An acidic surface interspersed with tyrosines poses a double problem for a binder, which has to accommodate charged groups that prefer water alongside aromatic rings that can be buried. The site here, on a CdiI immunity protein domain-containing protein from Chryseobacterium, was such a surface, formed mostly by helices with a contribution from a loop. All structures and binding effects described here were predicted by a model, and none is an experimental finding.

Target sequence: METQITEVNRIIDTYLNFEFLSAIDEGQYKETVIEFFKNMDQLKARGLDKNDEFIRFINEIYYDRSEKFEEHPVYEERIQTVFSEITEYCSPPYFWTTPLEVYLKNKWGLLVNDDI

Starting sequence of the 75-residue helical minibinder: SREEEELAEALLERLSVLMFLIHRIGDREILREFKVIVRILQRYYSRKGDFEMAKHLFQVRQEGKKAYKRVAAAQ

In silico complex, binder last:
Amino acid sequence: METQITEVNRIIDTYLNFEFLSAIDEGQYKETVIEFFKNMDQLKARGLDKNDEFIRFINEIYYDRSEKFEEHPVYEERIQTVFSEITEYCSPPYFWTTPLEVYLKNKWGLLVNDDI
Amino acid sequence: SREEEELAEALLERLSVLMFLIHRIGDREILREFKVIVRILQRYYSRKGDFEMAKHLFQVRQEGKKAYKRVAAAQ
């Protein structure tokens, strides 16, 4: 049986890994944000929420990756911004309680280009 | 443990000093130490299940970073 945390970990590794996230330009980053939240939204629709286990997991990844932060401020900014949204360590609108397209438009100024 | 709690309290006190200094001096090394201490404390409280404190510490980091940018840009 596949766990939701295992799927979250795969999504983070795919879109938010150090080598990729530190190297892409702003346009590529915005597209990455769209794809990251699209994938997270599929898990949200299947019952993923920001419970204690999820929050603890995100905080541990944040700490584990933080040794890269001193020399890589772009990576630090990007990972911190995205993690603040999925933990709700942020101001409204919130990913967890807002339809995906509305969330991306209002929080990020981004439009989902693909029909789903 | 009691030793971990005493260390955490000392780090919180140092964090307050660093936040005050960030608002006065746009020094990259002060910001760097501030961020290190916040990360240590955030993990500590998260592991103990105090997610309100972990959230607060993340917000404190964001405020410190904003203050640094304003002060550094002004000088």

Every edit was made in the binder, and each mutant was compared with the reference, the best design up to that point. The starting design served as the initial reference and could not be placed reliably on the target.

F58Y, in helix 3, left predicted binding about the same. Adding a hydroxyl to the ring did not settle how the binder sat, so there were no dependable contacts to compare.

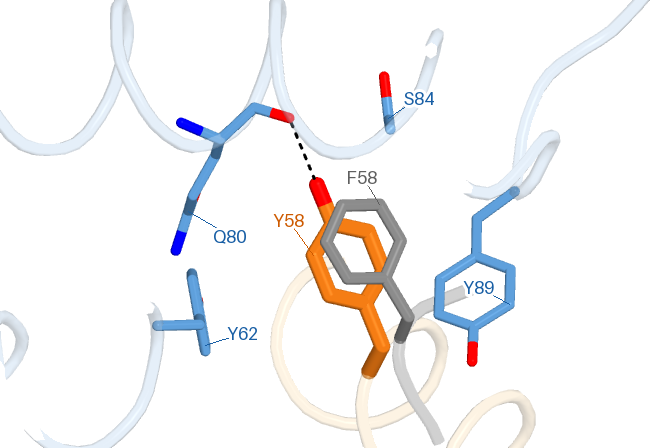
F58Y near target Y62, Q80, S84 and Y89, with the old side chain in gray, the new one in orange and target residues in blue. In every panel, a dashed line is a polar contact in that particular model; the text counts only contacts that most of the models share.

The F51W mutant was predicted to bind more weakly. It had a larger aromatic ring early in helix 3, but its placement was too uncertain to reveal a cause.

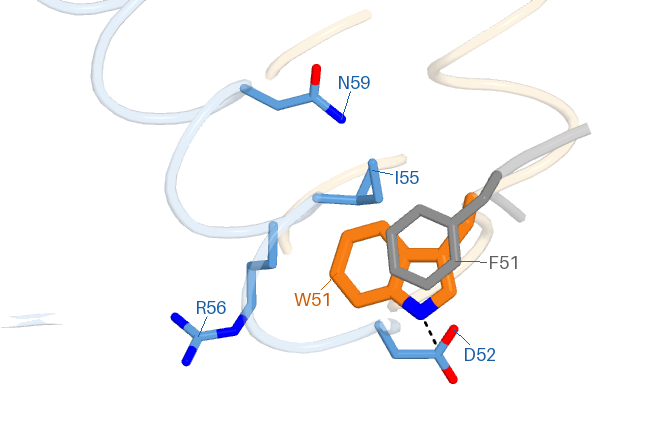
F51W with target D52, I55, R56 and N59.

Combining S46R in helix 2 with F51L reduced predicted binding. One edit added a long cation and the other removed a ring; the binding mode remained unresolved, and their effects could not be separated.

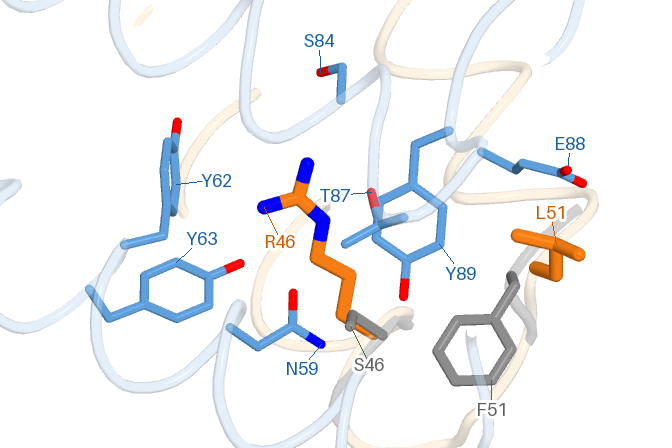
S46R and F51L near target N59, Y62, Y63 and Y89, with the old binder laid onto the new pose.

With F51Y, predicted binding was reduced as well. Even an added hydroxyl was unfavorable here, although no trustworthy pose showed why.

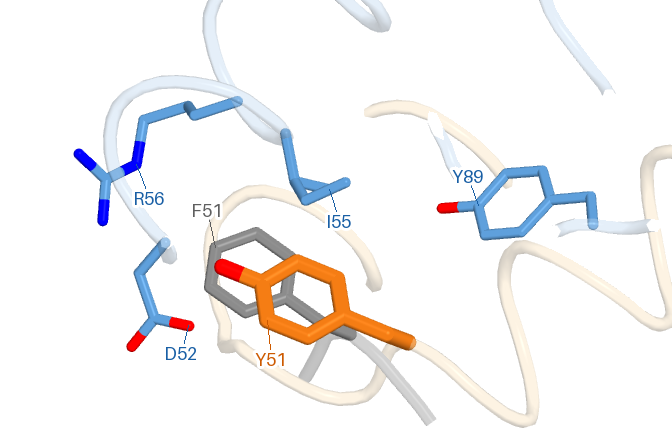
F51Y with target D52, I55, R56 and Y89.

R43Q and F58I together gave a mutant predicted to bind more weakly. Helix 2 lost a charge and helix 3 an aromatic ring, and either could have mattered in this still poorly defined complex.

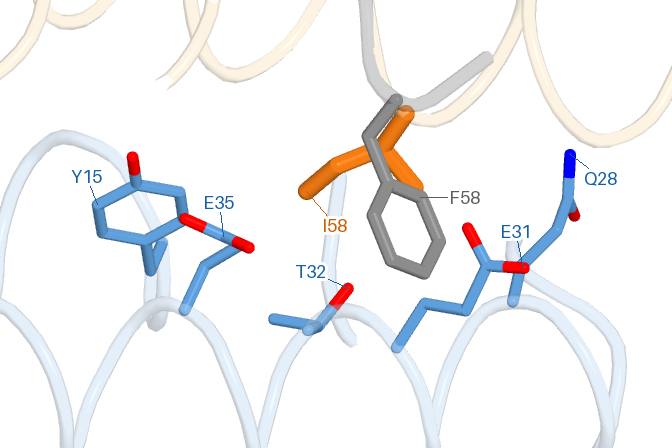
F58I near target Y15, Q28, E31, T32 and E35, with the old binder laid onto the new pose.

R43V alone also reduced predicted binding. Losing a positive charge may have been costly against an acidic target, but there were no reliable contacts to support that inference.

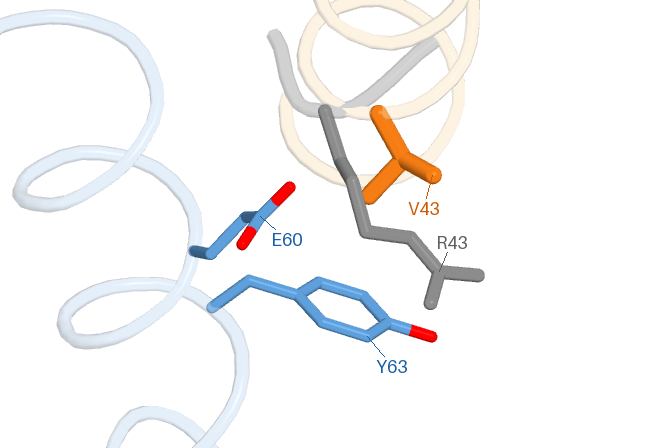
R43V with target E60 and Y63.

For E13Q, in helix 1, predicted binding was essentially unchanged. Neutralizing this acid left the binder's position as uncertain as before.

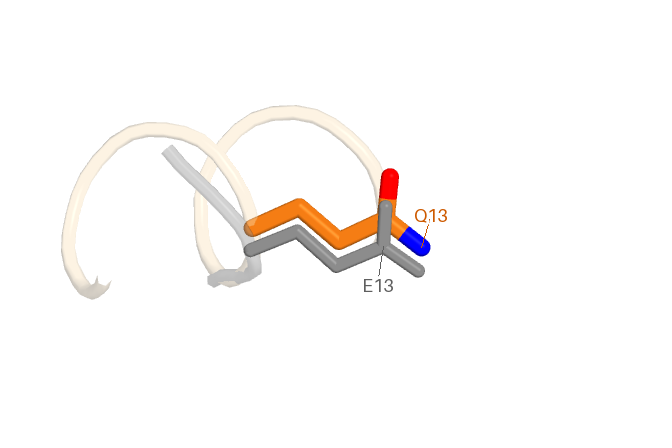
E13Q, with no target residue close enough to be drawn.

A54S with K65F, both in helix 3, made no appreciable difference to predicted binding. The added hydroxyl and the swap of a cation for a ring produced no settled pose. The starting design was still the reference.

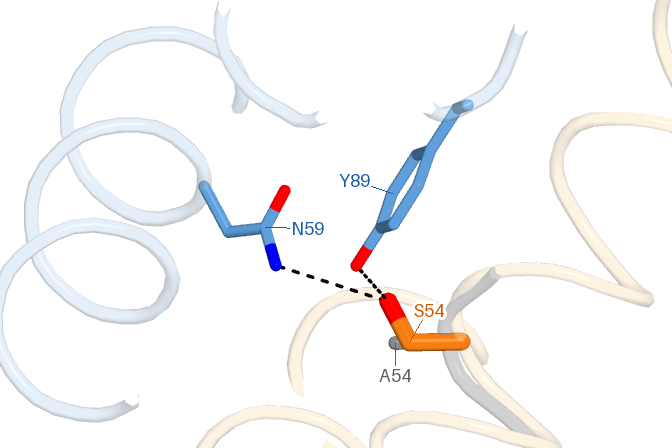
A54S with target N59 and Y89.

The mutant carrying Q42M and K69E was predicted to bind far more tightly. A well-defined complex appeared, in which M42 on helix 2 rested against target Y62, while E69 on helix 3 made no persistent target contact. Methionine's flexible, nonpolar side chain plausibly suited the tyrosine ring better than glutamine's amide. An indirect effect of K69E was also possible, however, and neither edit was tested alone. Both were carried forward in the new reference.

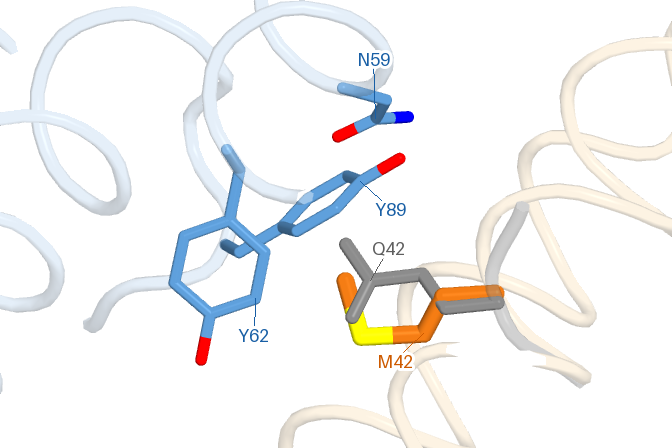
Q42M with target N59, Y62 and Y89.

K55W with Q62L, both in helix 3, sharply reduced predicted binding. In the reference, K55 had lain against target Y89 and Q62 had just grazed target Q80; the mutant no longer had a dependable pose. Excess bulk at 55 or the loss of a polar group at 62 could have been responsible.

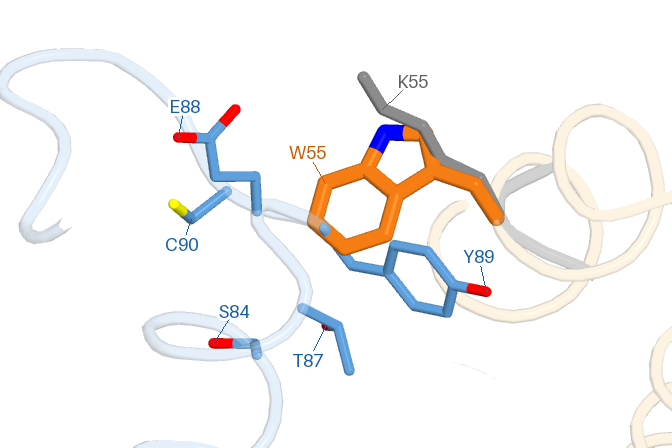
K55W near target S84, E88 and Y89, with the mutant laid onto the earlier design's pose.

R61Y, also in helix 3, improved predicted binding. The arginine had formed a hydrogen bond to target Y62 and a salt bridge with E76, whereas the tyrosine hydrogen-bonded to E76 and leaned on Q80. Elsewhere, binder R39 gained packing against target Y63, F58 against target Y62, and binder Q62 formed a hydrogen bond to Q80. A better fit across both helices may have outweighed the lost salt bridge. This mutant became the reference.

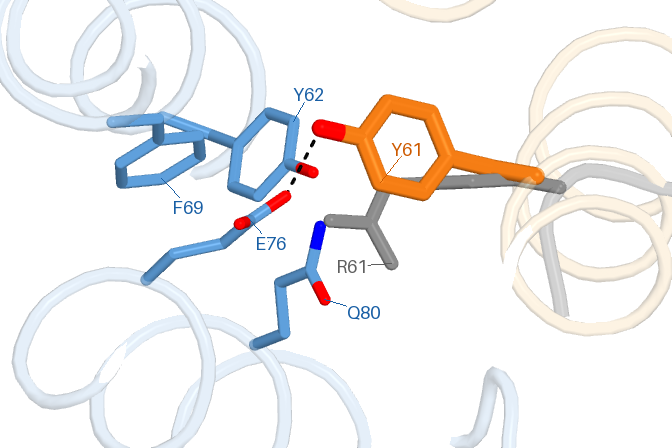
R61Y with target Y62, F69, E76 and Q80.

Predicted binding was reduced by F51H together with K65R. F51 had packed against target D52, I55 and R56; the smaller, more polar histidine kept the I55 contact and hydrogen-bonded to D52, but no longer reached R56. K65 had made a salt bridge with target E77 and a hydrogen bond to Q80, both of which arginine merely brushed.

Binder M42 and A54 gained contact with target Y89, and Y61 a hydrogen bond to Q80, but F58 came away from target Y62. Either edit could have caused the decline, though the earlier single edits at 51 also pointed to a preference for phenylalanine.

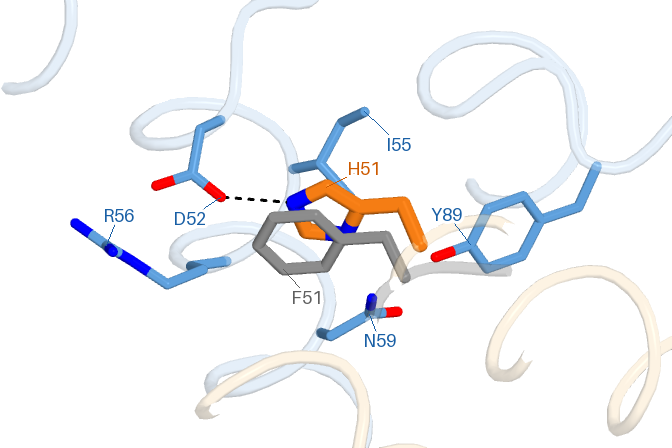
F51H with target D52, I55, R56, N59 and Y89.

The K35E mutant, altered in helix 2, was predicted to bind much more weakly. Lysine had formed a salt bridge with target E76, and glutamate put a negative charge beside that same acid. Trading attraction for repulsion was the likely cause. Binder F58 again lost its packing on target Y62, and a new hydrogen bond from Y61 to Q80 did not compensate.

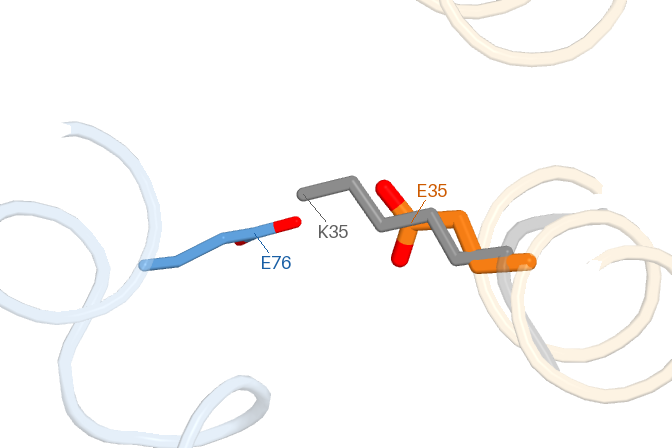
K35E with target E76.

With Y61N, the binder was predicted to bind more tightly. Tyrosine's hydrogen bond to target E76 and its packing on Q80 gave way to only a glancing contact with Q80, so the contacts did not explain the gain. The progression from arginine to tyrosine to asparagine suggested that a compact, neutral residue might leave neighboring side chains more room. N61 was retained in the new reference.

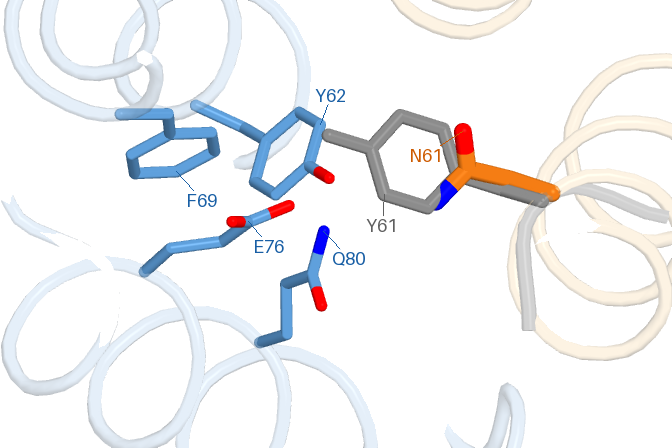
Y61N with target Y62, F69, E76 and Q80.

F58L caused a large reduction in predicted binding. Phenylalanine had nestled among target Y62, Q80, S84 and Y89, while leucine reached only Q80 and Y89. The hydrogen bond from binder Q62 to Q80 disappeared too. A broad, flat ring was probably needed to span this patch, consistent with the neutral result for F58Y, although that came from a design with no settled pose.

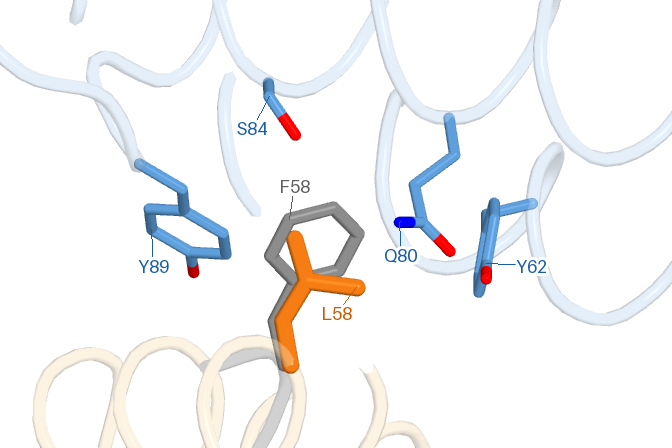
F58L with target Y62, Q80, S84 and Y89.

R39A, in helix 2, left predicted binding roughly unchanged. Arginine had stretched across target Y62, Y63, S66 and F69 and hydrogen-bonded to S66, whereas alanine only skimmed Y63 and S66. Binder E29 came near the like-charged target E70, and K65 gained packing on E76. The contacts gave no clear reason why so much could be lost at so little cost, and the edit was not kept.

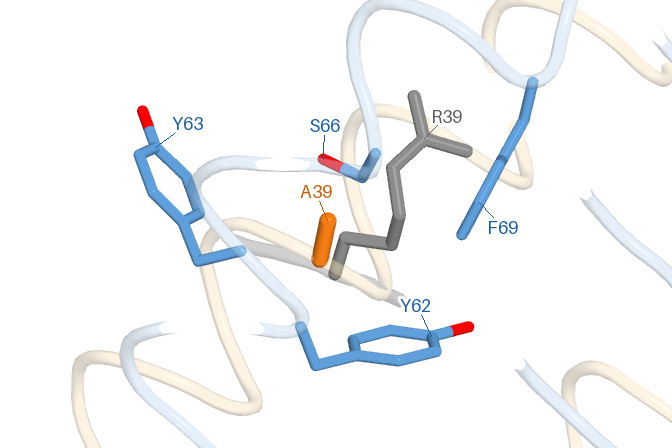
R39A with target Y62, Y63, S66 and F69.

Predicted binding was likewise about the same after S46N. Serine had touched and hydrogen-bonded to target N59, with a backbone hydrogen bond to R56. Asparagine preserved these interactions, added packing on R56 and hydrogen-bonded to its backbone. Either small polar residue appeared adequate, and the reference kept serine.

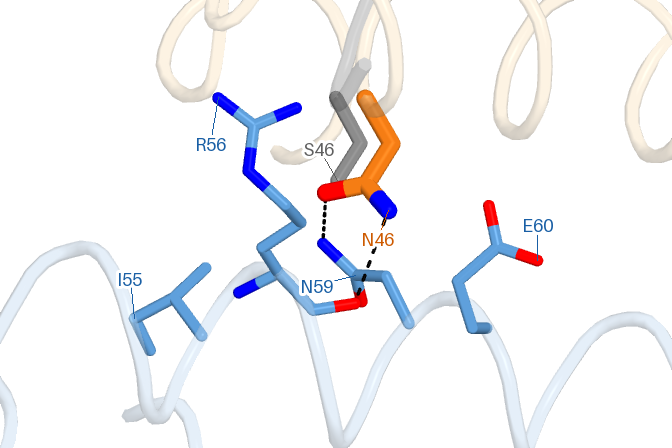
S46N with target I55, R56, N59 and E60.

I40V, in helix 2, had little effect on predicted binding and was not adopted. Both side chains lay at the fringe of target Y63, so the missing methyl group probably mattered little, even though neighboring R39 lost its packing on that ring.

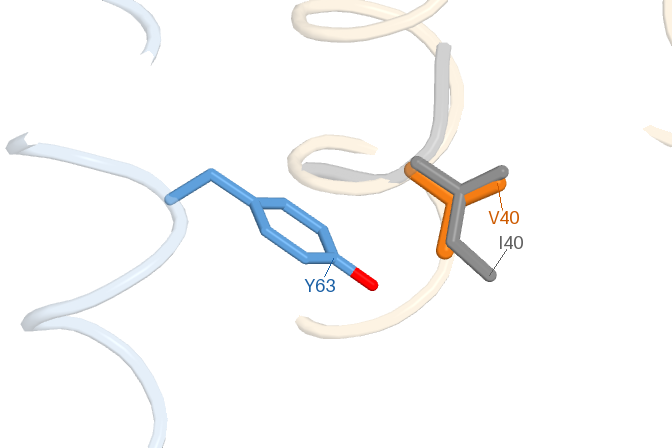
I40V with target Y63.

The best design overall carried Q42M, R61N and K69E relative to the start. It had a confidently modelled interface and was predicted to bind far more tightly than the starting design.

Final sequence: SREEEELAEALLERLSVLMFLIHRIGDREILREFKVIVRILMRYYSRKGDFEMAKHLFQVNQEGKKAYERVAAAQ

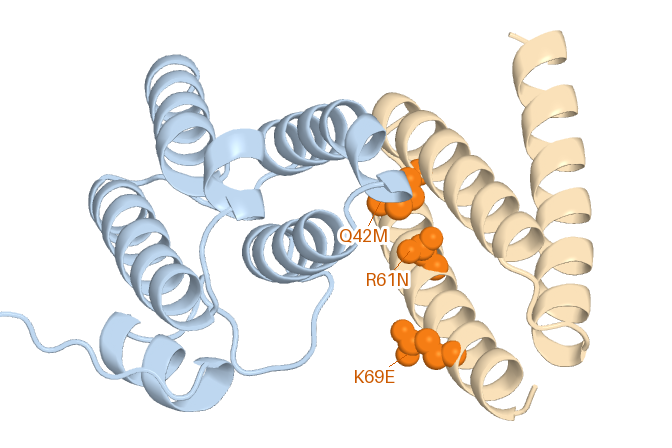
The whole final complex, with the target in pale blue, the binder in pale orange and side chains that differ from the start as orange spheres.

For this target, the predictions favored nonpolar packing flanked by positive charges, presented on binder helices 2 and 3. The clearest preferences were for an aromatic ring at 58, where phenylalanine bridged target Y62 and Y89, and a cation at 35, where lysine faced E76. Phenylalanine at 51, beside target I55, was preferred to every replacement tried. Methionine at 42 against target Y62 was favored as a pair with E69, and a small neutral residue did best at 61.

Binder K65 paired with target E76 and E77, K55 lay on Y89, and Q62 hydrogen-bonded to Q80, though these positions were changed only in double mutants. R43, on target Y63, was preferred to valine in the starting design. The salt bridges from binder R32 to E70 and R47 to E60 went untested, while positions 39, 40 and 46 tolerated the alanine, valine and asparagine tried there. The predictions argued most strongly against an acid at 35, leucine in place of the ring at 58, and the combination of tryptophan at 55 with leucine at 62.